Tuning a nanobody against a bacterial antibiotic biosynthesis monooxygenase

The target is a bacterial protein annotated as an antibiotic biosynthesis monooxygenase. The site combines an alanine- and glycine-rich helix, the loop and strand after it, and part of the N-terminal tail. Every structure and binding outcome here is a computer prediction, not a measurement.

Target sequence: MPAPALAPLPEPPYVAVVFTSLRAAVDPEGYAAAAAAMDGLAAGQPGYLAHEGVRDPATGLGITVSYWRTEADARAWKAVADHRGAQRLGSERWYADYRVVVAEVTRAYRSGPRPPSEPDPGSEPST

Starting nanobody, 113 residues: EVQLVESGGGVVQPGGSLRLSCVASRIAVEYESMAWYRQTPGNQRDWLATITDEGVKVYADSVKGRFTVSRDNAKNTVYLQMNSLRPEDTALYYCRDLRLGYWGQGTLVTVSS

A model of the two together, with the target as the first chain:
């Protein structure tokens, strides 16, 4: 059973943009479509690296981190996103509240390979 | 590592149809937001369509009504059905895992008489 994977990221420096929001109770299908379109546009921009995020269905709290090679790349994307948002009337009602934090990543690390465990017959090869 | 392999490109006359395939390895497309892009020489890759992990499908205005994105989880494959093709659809077509950032190698579509 495949599991979600973490996006690979280059060696720092790069930029993380943290979008934290509370969903408003409005048009969940329209929001899902708008978000999917914006994700596709973002991923096509110069300097885009990856994104990760979750939303708690019980509270509507969502946190998404997108990663960009430079702050200039992230700023250029924000300009595109603001333009697209203005063109899609009604989109400003998606959130009860939100904030954006832009951070330069100076150091990052990832967990190492899991230590070997006792033999498990039939284990799949992993890579 | 994750690999995405596109296929199905070729030469077709205006008005024709093609179906592109993107086979993924080492990830399950079922849990990913997957998208199609195209690129012409000298330009950035243009977003065309996305299918999310929840099955939401969205399209760029330029292809809405002519292109359909879909997937087959059993074959771990994402498709782009392209109908009513026009010469301006000539491009190198890519699939991408949006969350993880992986690109495929691209498949060439040429629409010419």
């Amino acid at each position: 059973m495949p599991a979600p994977a973490l996006a690979p990221l280059p060696e720092p420096p790069y930029v993380a943009v943290v979008f934290t929001s509370l969903r408003a109770a409005v048009d969940p299908e329209g929001y899902a479509a708008a978000a999917a379109a914006m994700d596709g546009l973002a991923a096509g921009q110069p300097g885009y690296l990856a994104h990760e995020g979750v939303r708690d269905p019980a509270t509507g709290l969502g946190i998404t981190v997108s990663y960009w090679r430079t702050e200039a790349d992230a700023r250029a994307w924000k300009a595109v996103a603001d333009h697209r948002g203005a063109q899609r009337l009604g989109s400003e009602r998606w959130y009860a509240d939100y904030r954006v934090v832009v951070a330069e990543v100076t150091r990052a690390y990832r967990s190492g390979p899991r230590p070997p465990s006792e033999p498990d017959p039939g284990s799949e090869p992993s890579t | 590592e994750v690999q995405l392999v596109e296929s199905g490109g070729g030469v077709v006359q205006p008005g024709g149809s093609l179906r592109l395939s993107c086979v993924a390895s080492r990830i399950a497309v079922e849990y990913e937001s997957m998208a199609w892009y195209r690129q012409t020489p000298g330009n950035q890759r243009d977003w065309l369509a996305t299918i999310t992990d929840e099955g939401v499908k969205v399209y760029a205005d330029s292809v809405k009504g002519r292109f359909t994105v879909s997937r087959d989880n059993a074959k771990n494959t994402v498709y782009l059905q392209m109908n009513s093709l026009r010469p301006e659809d000539t491009a190198l077509y890519y699939c991408r895992d949006l969350r993880l950032g992986y690109w495929g190698q691209g498949t060439l579509v040429t629409v010419s008489s």

Numbering runs sequentially along each chain rather than following an antibody scheme. Initially, the binder's framework residues Tyr37 and Trp47 and CDR2 residues Val56 and Val58 lie along the target helix, which includes Ala32 through Gly44. CDR3 reaches from that helix to the strand and tail.

Round 1 combines V56G and V58W in CDR2 with L98W in CDR3. Were the binder to take these on, the predicted result would be a large loss of binding. The valines originally cover target Ala32, Ala33, Ala36 and Ala37, while Leu98 rests on target Asp39. The variant has no reliable pose. Two tryptophans may crowd the helix while glycine removes packing, but the effects can't be separated.

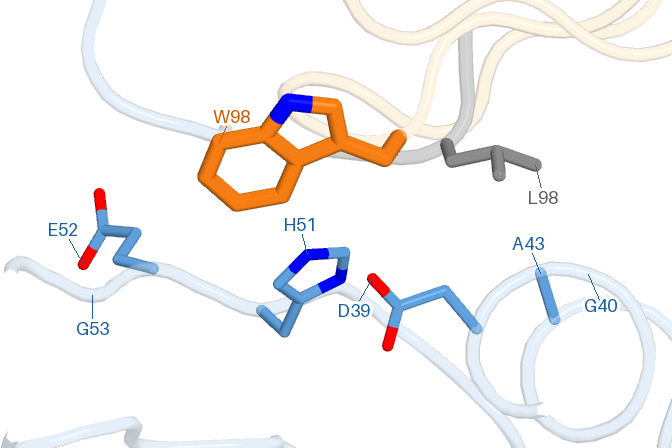
L98W overlaid on the earlier pose near target Asp39, Gly40 and Ala43, with the old side chain gray, the new one orange and target residues blue. The close-ups each come from a single predicted structure, whose polar contacts are dashed; the discussion ignores those that don't recur across predictions.

In round 2, G101Y and Y102F in CDR3 leave the modelled hold on the target tighter. Gly101 only grazes target Leu49, whereas Tyr101 packs against it. Phe102 gives up the old tyrosine's contact with target Pro8, and binder Arg99 loses a backbone hydrogen bond to target His51. Covering a hydrophobic leucine plausibly outweighs those losses, though neither mutation is tested alone. This pair becomes the current lead.

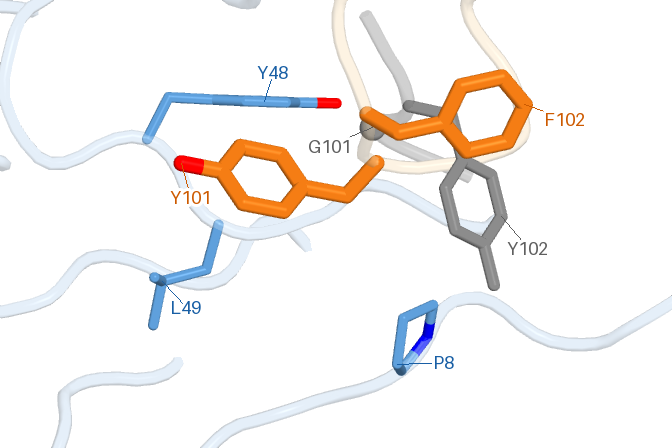
G101Y and Y102F with target Pro8, Tyr48 and Leu49.

Round 3 tries R96W in CDR3, which computationally binds less well than the current lead. Arg96 hydrogen-bonds to the backbone of target Ala43 and leans on target Tyr48. Tryptophan touches both without that bond. Binder Val56 gains target Ala33, but binder Tyr37 and Leu98 lose their packing on target Gly44 and Asp39, suggesting that the rigid ring displaces its neighbors.

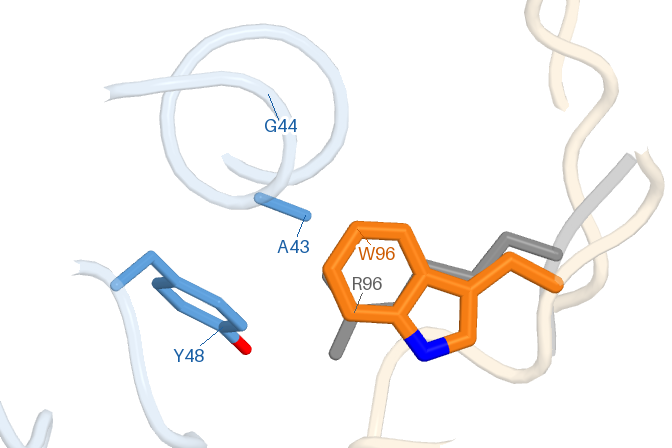
R96W with target Ala43, Gly44 and Tyr48.

For V56F in round 4, the prediction is a loss. Valine sits on target Ala32, and phenylalanine spreads over Glu29 and Ala33 as well. The extra contact doesn't pay, perhaps because a flat alanine surface offers no pocket for a ring.

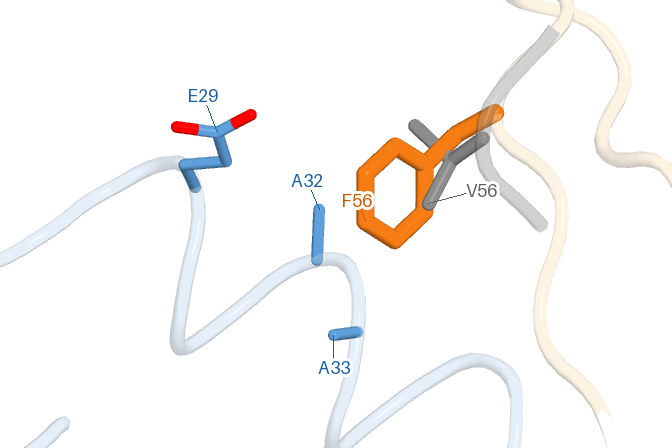
V56F with target Glu29, Ala32 and Ala33.

With T52W in CDR2 and R96Y introduced in round 5, predicted affinity falls sharply. Thr52 just brushes target Ala36, and Arg96 bonds to the target's Ala43 backbone. No dependable pose emerges with the two aromatics, either of which could be too bulky.

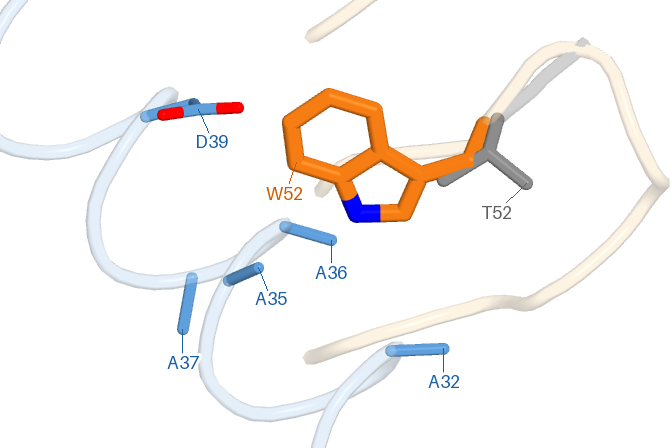
T52W overlaid on the earlier pose near target Ala32, Ala36 and Asp39.

Round 6 is Y31V in CDR1, and adopting it would leave predicted binding about the same. Tyrosine touches target Met1, valine touches Pro2 and Pro4 instead, and binder Leu98 picks up target Gly40. Trading contacts on a probably flexible tail seems to matter little, and the lead keeps Tyr31.

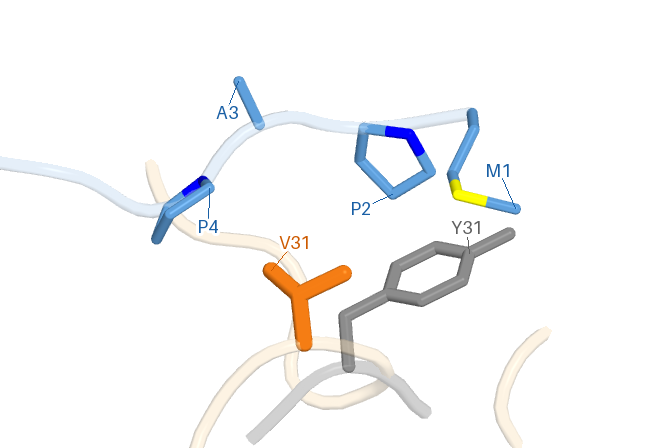
Y31V with target Met1 through Pro4.

R26L, another CDR1 mutation, leaves the modelled grip essentially as it was in round 7. Neither side chain makes lasting contact with the target, which likely explains why losing the charge has no clear effect. It isn't kept.

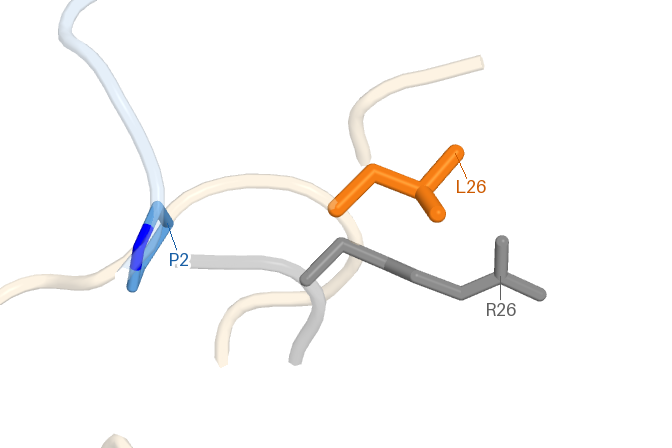
R26L with target Pro2.

Round 8 tests T52I, which is computed to bind far less well than the current lead. Threonine's light touch on target Ala36 gives way to a complex that can't be placed with confidence. Isoleucine is only modestly larger and lacks the hydroxyl, so this spot may need something small, polar or both.

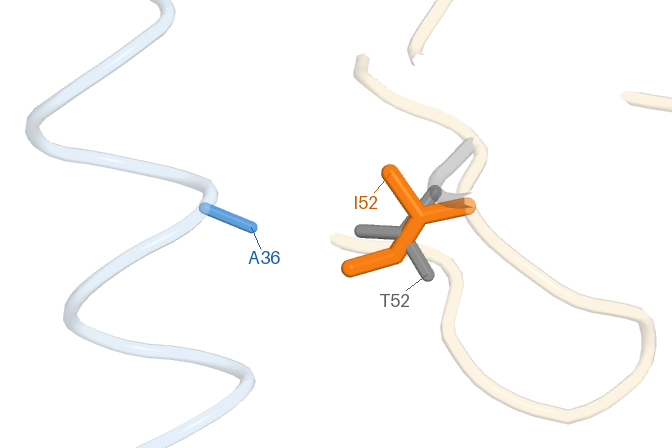
T52I overlaid on the earlier pose beside target Ala36.

In round 9, the prediction for T50H with V58I, both in CDR2, is a heavy loss. Thr50 skims target Ala36 and Gly40, and Val58 nestles against Ala33, Ala36 and Ala37. The variant has no trustworthy pose. Both mutations add volume facing the helix, so either might push it away.

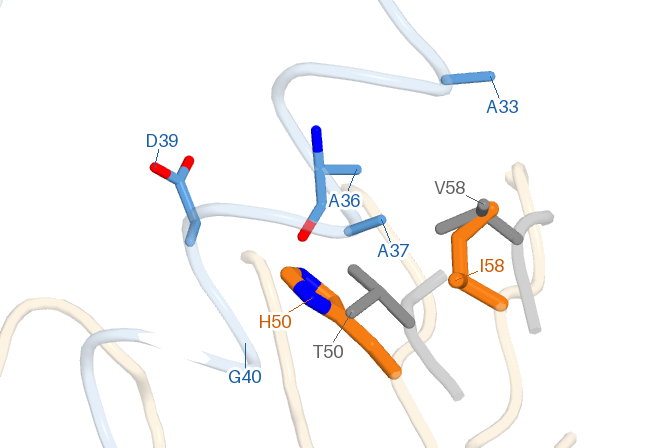
V58I and T50H with target Ala33, Ala36, Ala37 and Gly40.

With Y31L, L98D and Y101D in round 10, expected affinity drops steeply. The original side chains contact target Met1, Asp39 and Leu49, respectively, and their replacements yield no convincing pose. Asp98 would put a negative charge beside target Asp39, and Asp101 would take the aromatic cover off Leu49. Both are plausible culprits.

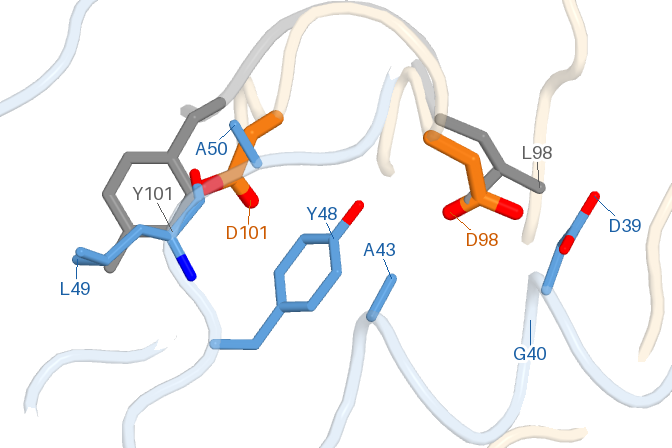
L98D and Y101D overlaid on the earlier pose near target Asp39, Ala43 and Leu49.

Round 11 pairs V58I with L100H in CDR3, which would bring a large predicted loss. Val58 fits against the helix alanines, while Leu100 is only in glancing contact with target Ala7. The new pose is again unresolved. Both V58I variants fare badly, casting suspicion on the added carbon without isolating it.

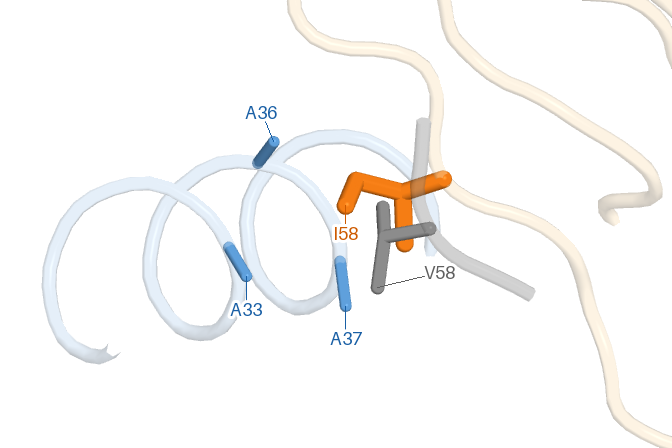
V58I with target Ala33, Ala36 and Ala37.

Y31I in round 12 leaves the computed hold roughly unchanged. The tyrosine's contact with target Met1 disappears and isoleucine finds no steady partner, while binder Trp103 gains target Gly44. As with valine, position 31 appears to contribute little, and the current lead stays.

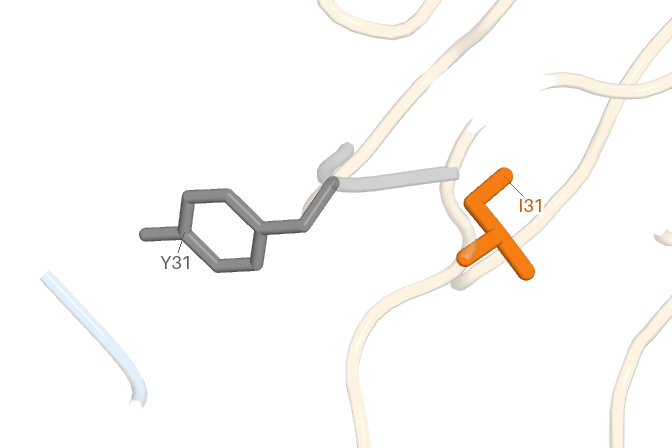
Y31I with the old binder laid onto the new pose and no target residue close enough to draw.

Round 13 brings L98F, R99L and L100F, and this binder is computed to do much worse than the current lead. Beforehand, Leu98 rests on target Asp39, Arg99 hydrogen-bonds to the backbone of target Ala5, and Leu100 grazes target Ala7. Afterward there is no credible pose. Added bulk or the missing arginine could be responsible.

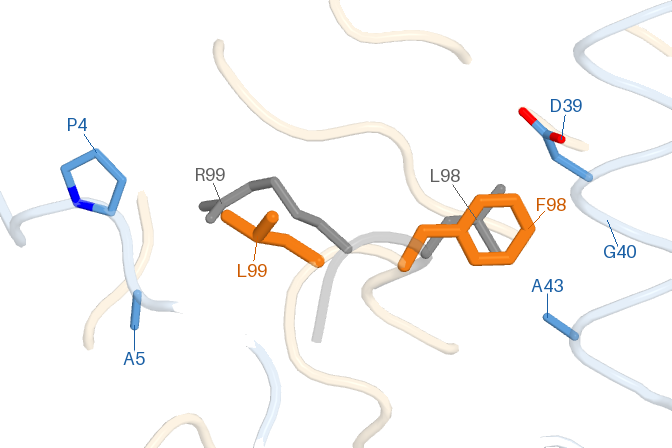
L98F and R99L overlaid on the earlier pose near target Ala5, Asp39 and Ala43.

For R99Y alone, round 14 predicts a major loss. Arginine reaches the target's Ala5 backbone, while the tyrosine variant settles into no clear pose. A long, flexible, positively charged hydrogen-bond donor seems to do something here that an aromatic ring can't.

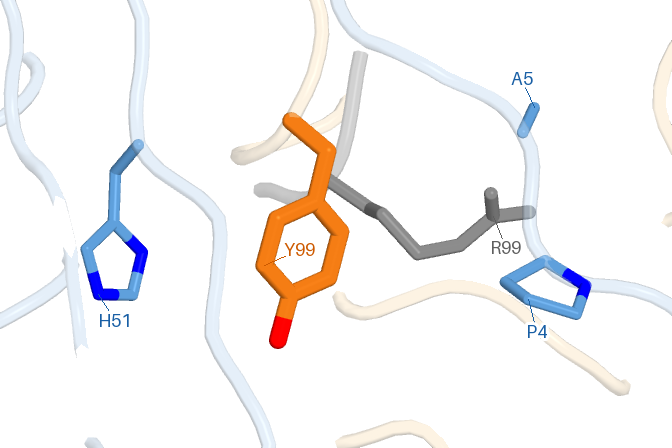
R99Y with target Pro4, Ala5 and His51.

With T52S in round 15, predicted affinity rises. Serine touches target Ala36 as lightly as threonine does, but binder Val56 adds target Ala33 and binder Leu98 adds target Gly40. Removing a methyl group while keeping the hydroxyl may let the helix sit closer, consistent with the poor showing of larger residues here. Ser52 joins the current lead.

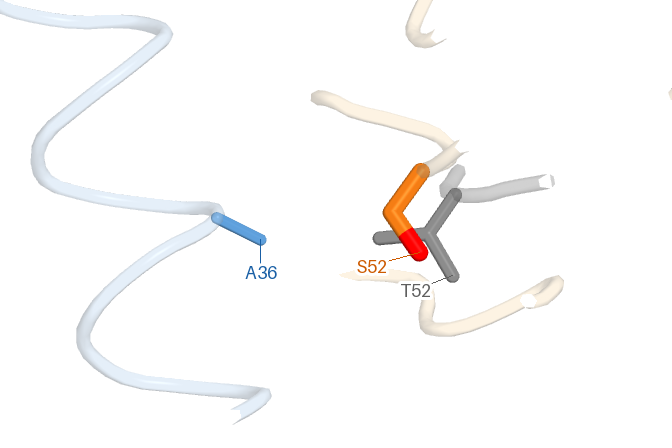
T52S beside target Ala36.

Round 16 combines E30R in CDR1 with R96K and L98I, and the predicted result is better binding. Arg30 brushes target Met1, where glutamate had no steady contact. Lys96 packs on target Ala43, giving up arginine's hydrogen bond and its contact with target Tyr48. Ile98 keeps target Asp39 and a backbone hydrogen bond to Tyr48, while trading Gly40 for Ala43. Binder Leu100 shifts from target Pro8 to Ala7. A snugger fit around Ala43 may help, but no single mutation can take the credit. All three carry forward.

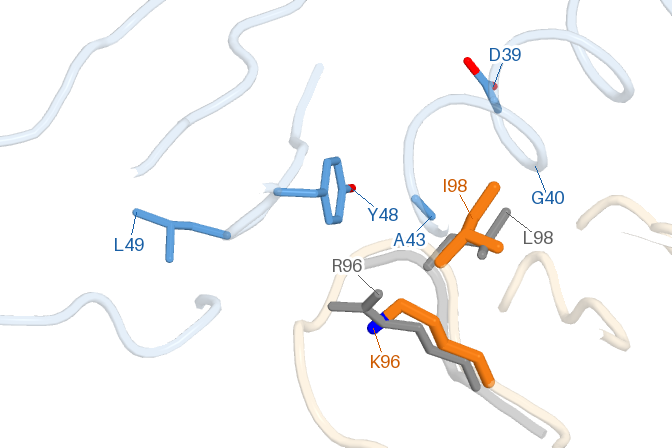
L98I and R96K with target Asp39, Gly40, Ala43 and Tyr48.

K96V with R99L in round 17 leaves the modelled hold far looser. Lys96 had been lying on target Ala43 and Arg99 bonding to target Ala5, and without them the pose is uncertain. Losing Arg99 might be enough, given round 14, so this says little about Val96.

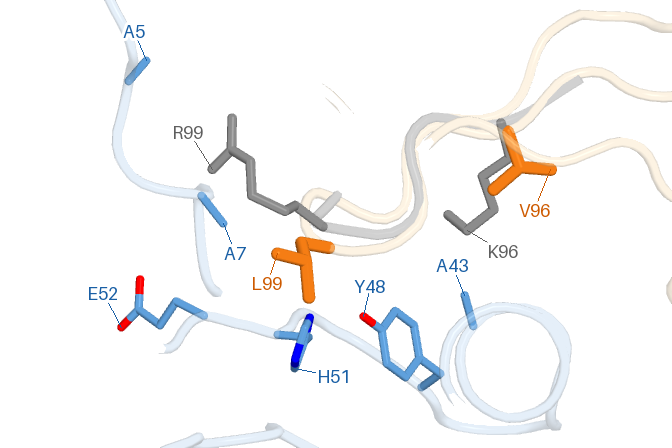
R99L and K96V overlaid on the earlier pose near target Ala5, Ala43 and Tyr48.

In round 18, I98F with R99L is computed to fall well short of the current lead. Isoleucine's fit against target Asp39 and Ala43 and arginine's bond to target Ala5 give way to no reliable pose. The ring may crowd the helix, but the missing arginine again confounds that reading.

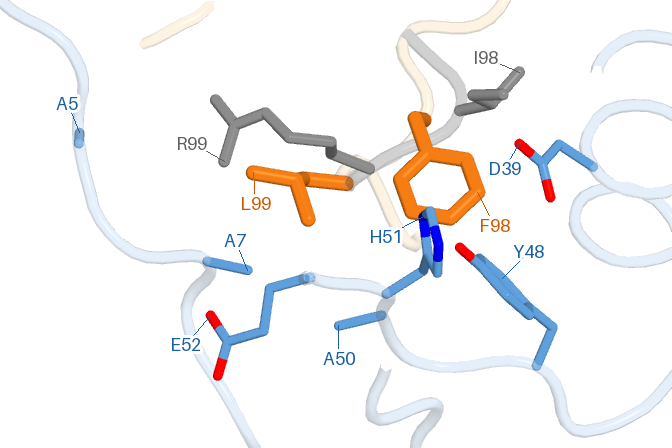
I98F and R99L overlaid on the earlier pose near target Ala5, Asp39 and Tyr48.

For round 19's E32N in CDR1, V56I and K96R, the prediction is a loss. Binder position 32 has no steady contact either way. Ile56 extends from target Ala32 onto Ala33, Arg96 trades packing on target Ala43 for the backbone hydrogen bond, and binder Leu100 slides from target Ala7 back to Pro8. These contacts don't readily explain the decline, and the set isn't kept.

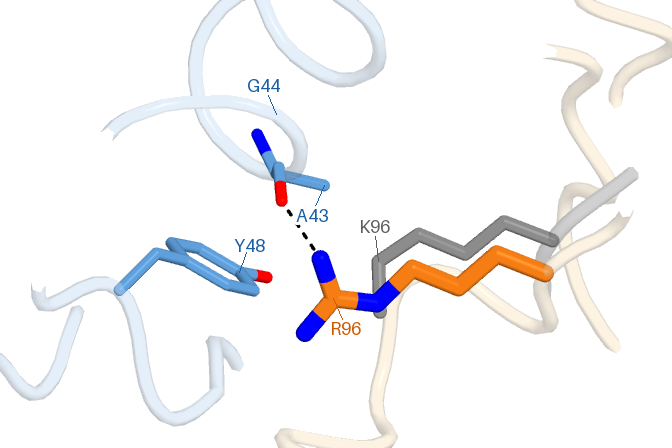
K96R with target Ala43, Gly44 and Tyr48.

The best design overall is the round 16 lead, carrying E30R, T52S, R96K, L98I, G101Y and Y102F. It is predicted to bind far better than the start, with moderate confidence in the modelled interface.

Final sequence: EVQLVESGGGVVQPGGSLRLSCVASRIAVRYESMAWYRQTPGNQRDWLATISDEGVKVYADSVKGRFTVSRDNAKNTVYLQMNSLRPEDTALYYCKDIRLYFWGQGTLVTVSS

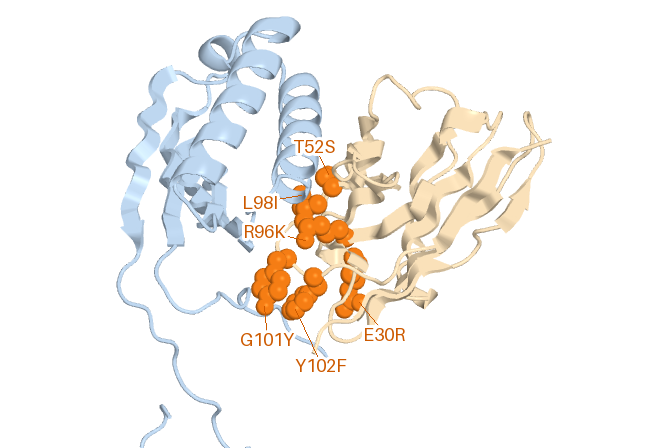
The final complex, with the target pale blue, the binder pale orange and side chains that differ from the start as orange spheres.

For this target, the predictions favor a close, compact fit along the helix. That means small, polar serine at binder position 52, and valines at 56 and 58 over the target's alanines. The framework supplies contacts that no round alters: Trp47 covers target Ala37, Gly40 and Leu41, Tyr37 hydrogen-bonds to the target's Gly40 backbone, and Gln44 and Trp103 meet target Pro46 and Gly44.

In CDR3, the predictions favor Arg99 bonding to the target's Ala5 backbone, Leu100 on target Ala7, and Tyr101 over target Pro8 and Leu49. Slender Lys96 and aliphatic Ile98 suit the patch around target Ala43, although they and Tyr101 succeed only in combinations. Binder positions 26 and 31 look tolerant. The predictions argue against replacing Arg99, enlarging CDR2 side chains that face the helix, putting a bulky ring at 96 and, more tentatively, placing aromatics at 98 or acids at 98 and 101.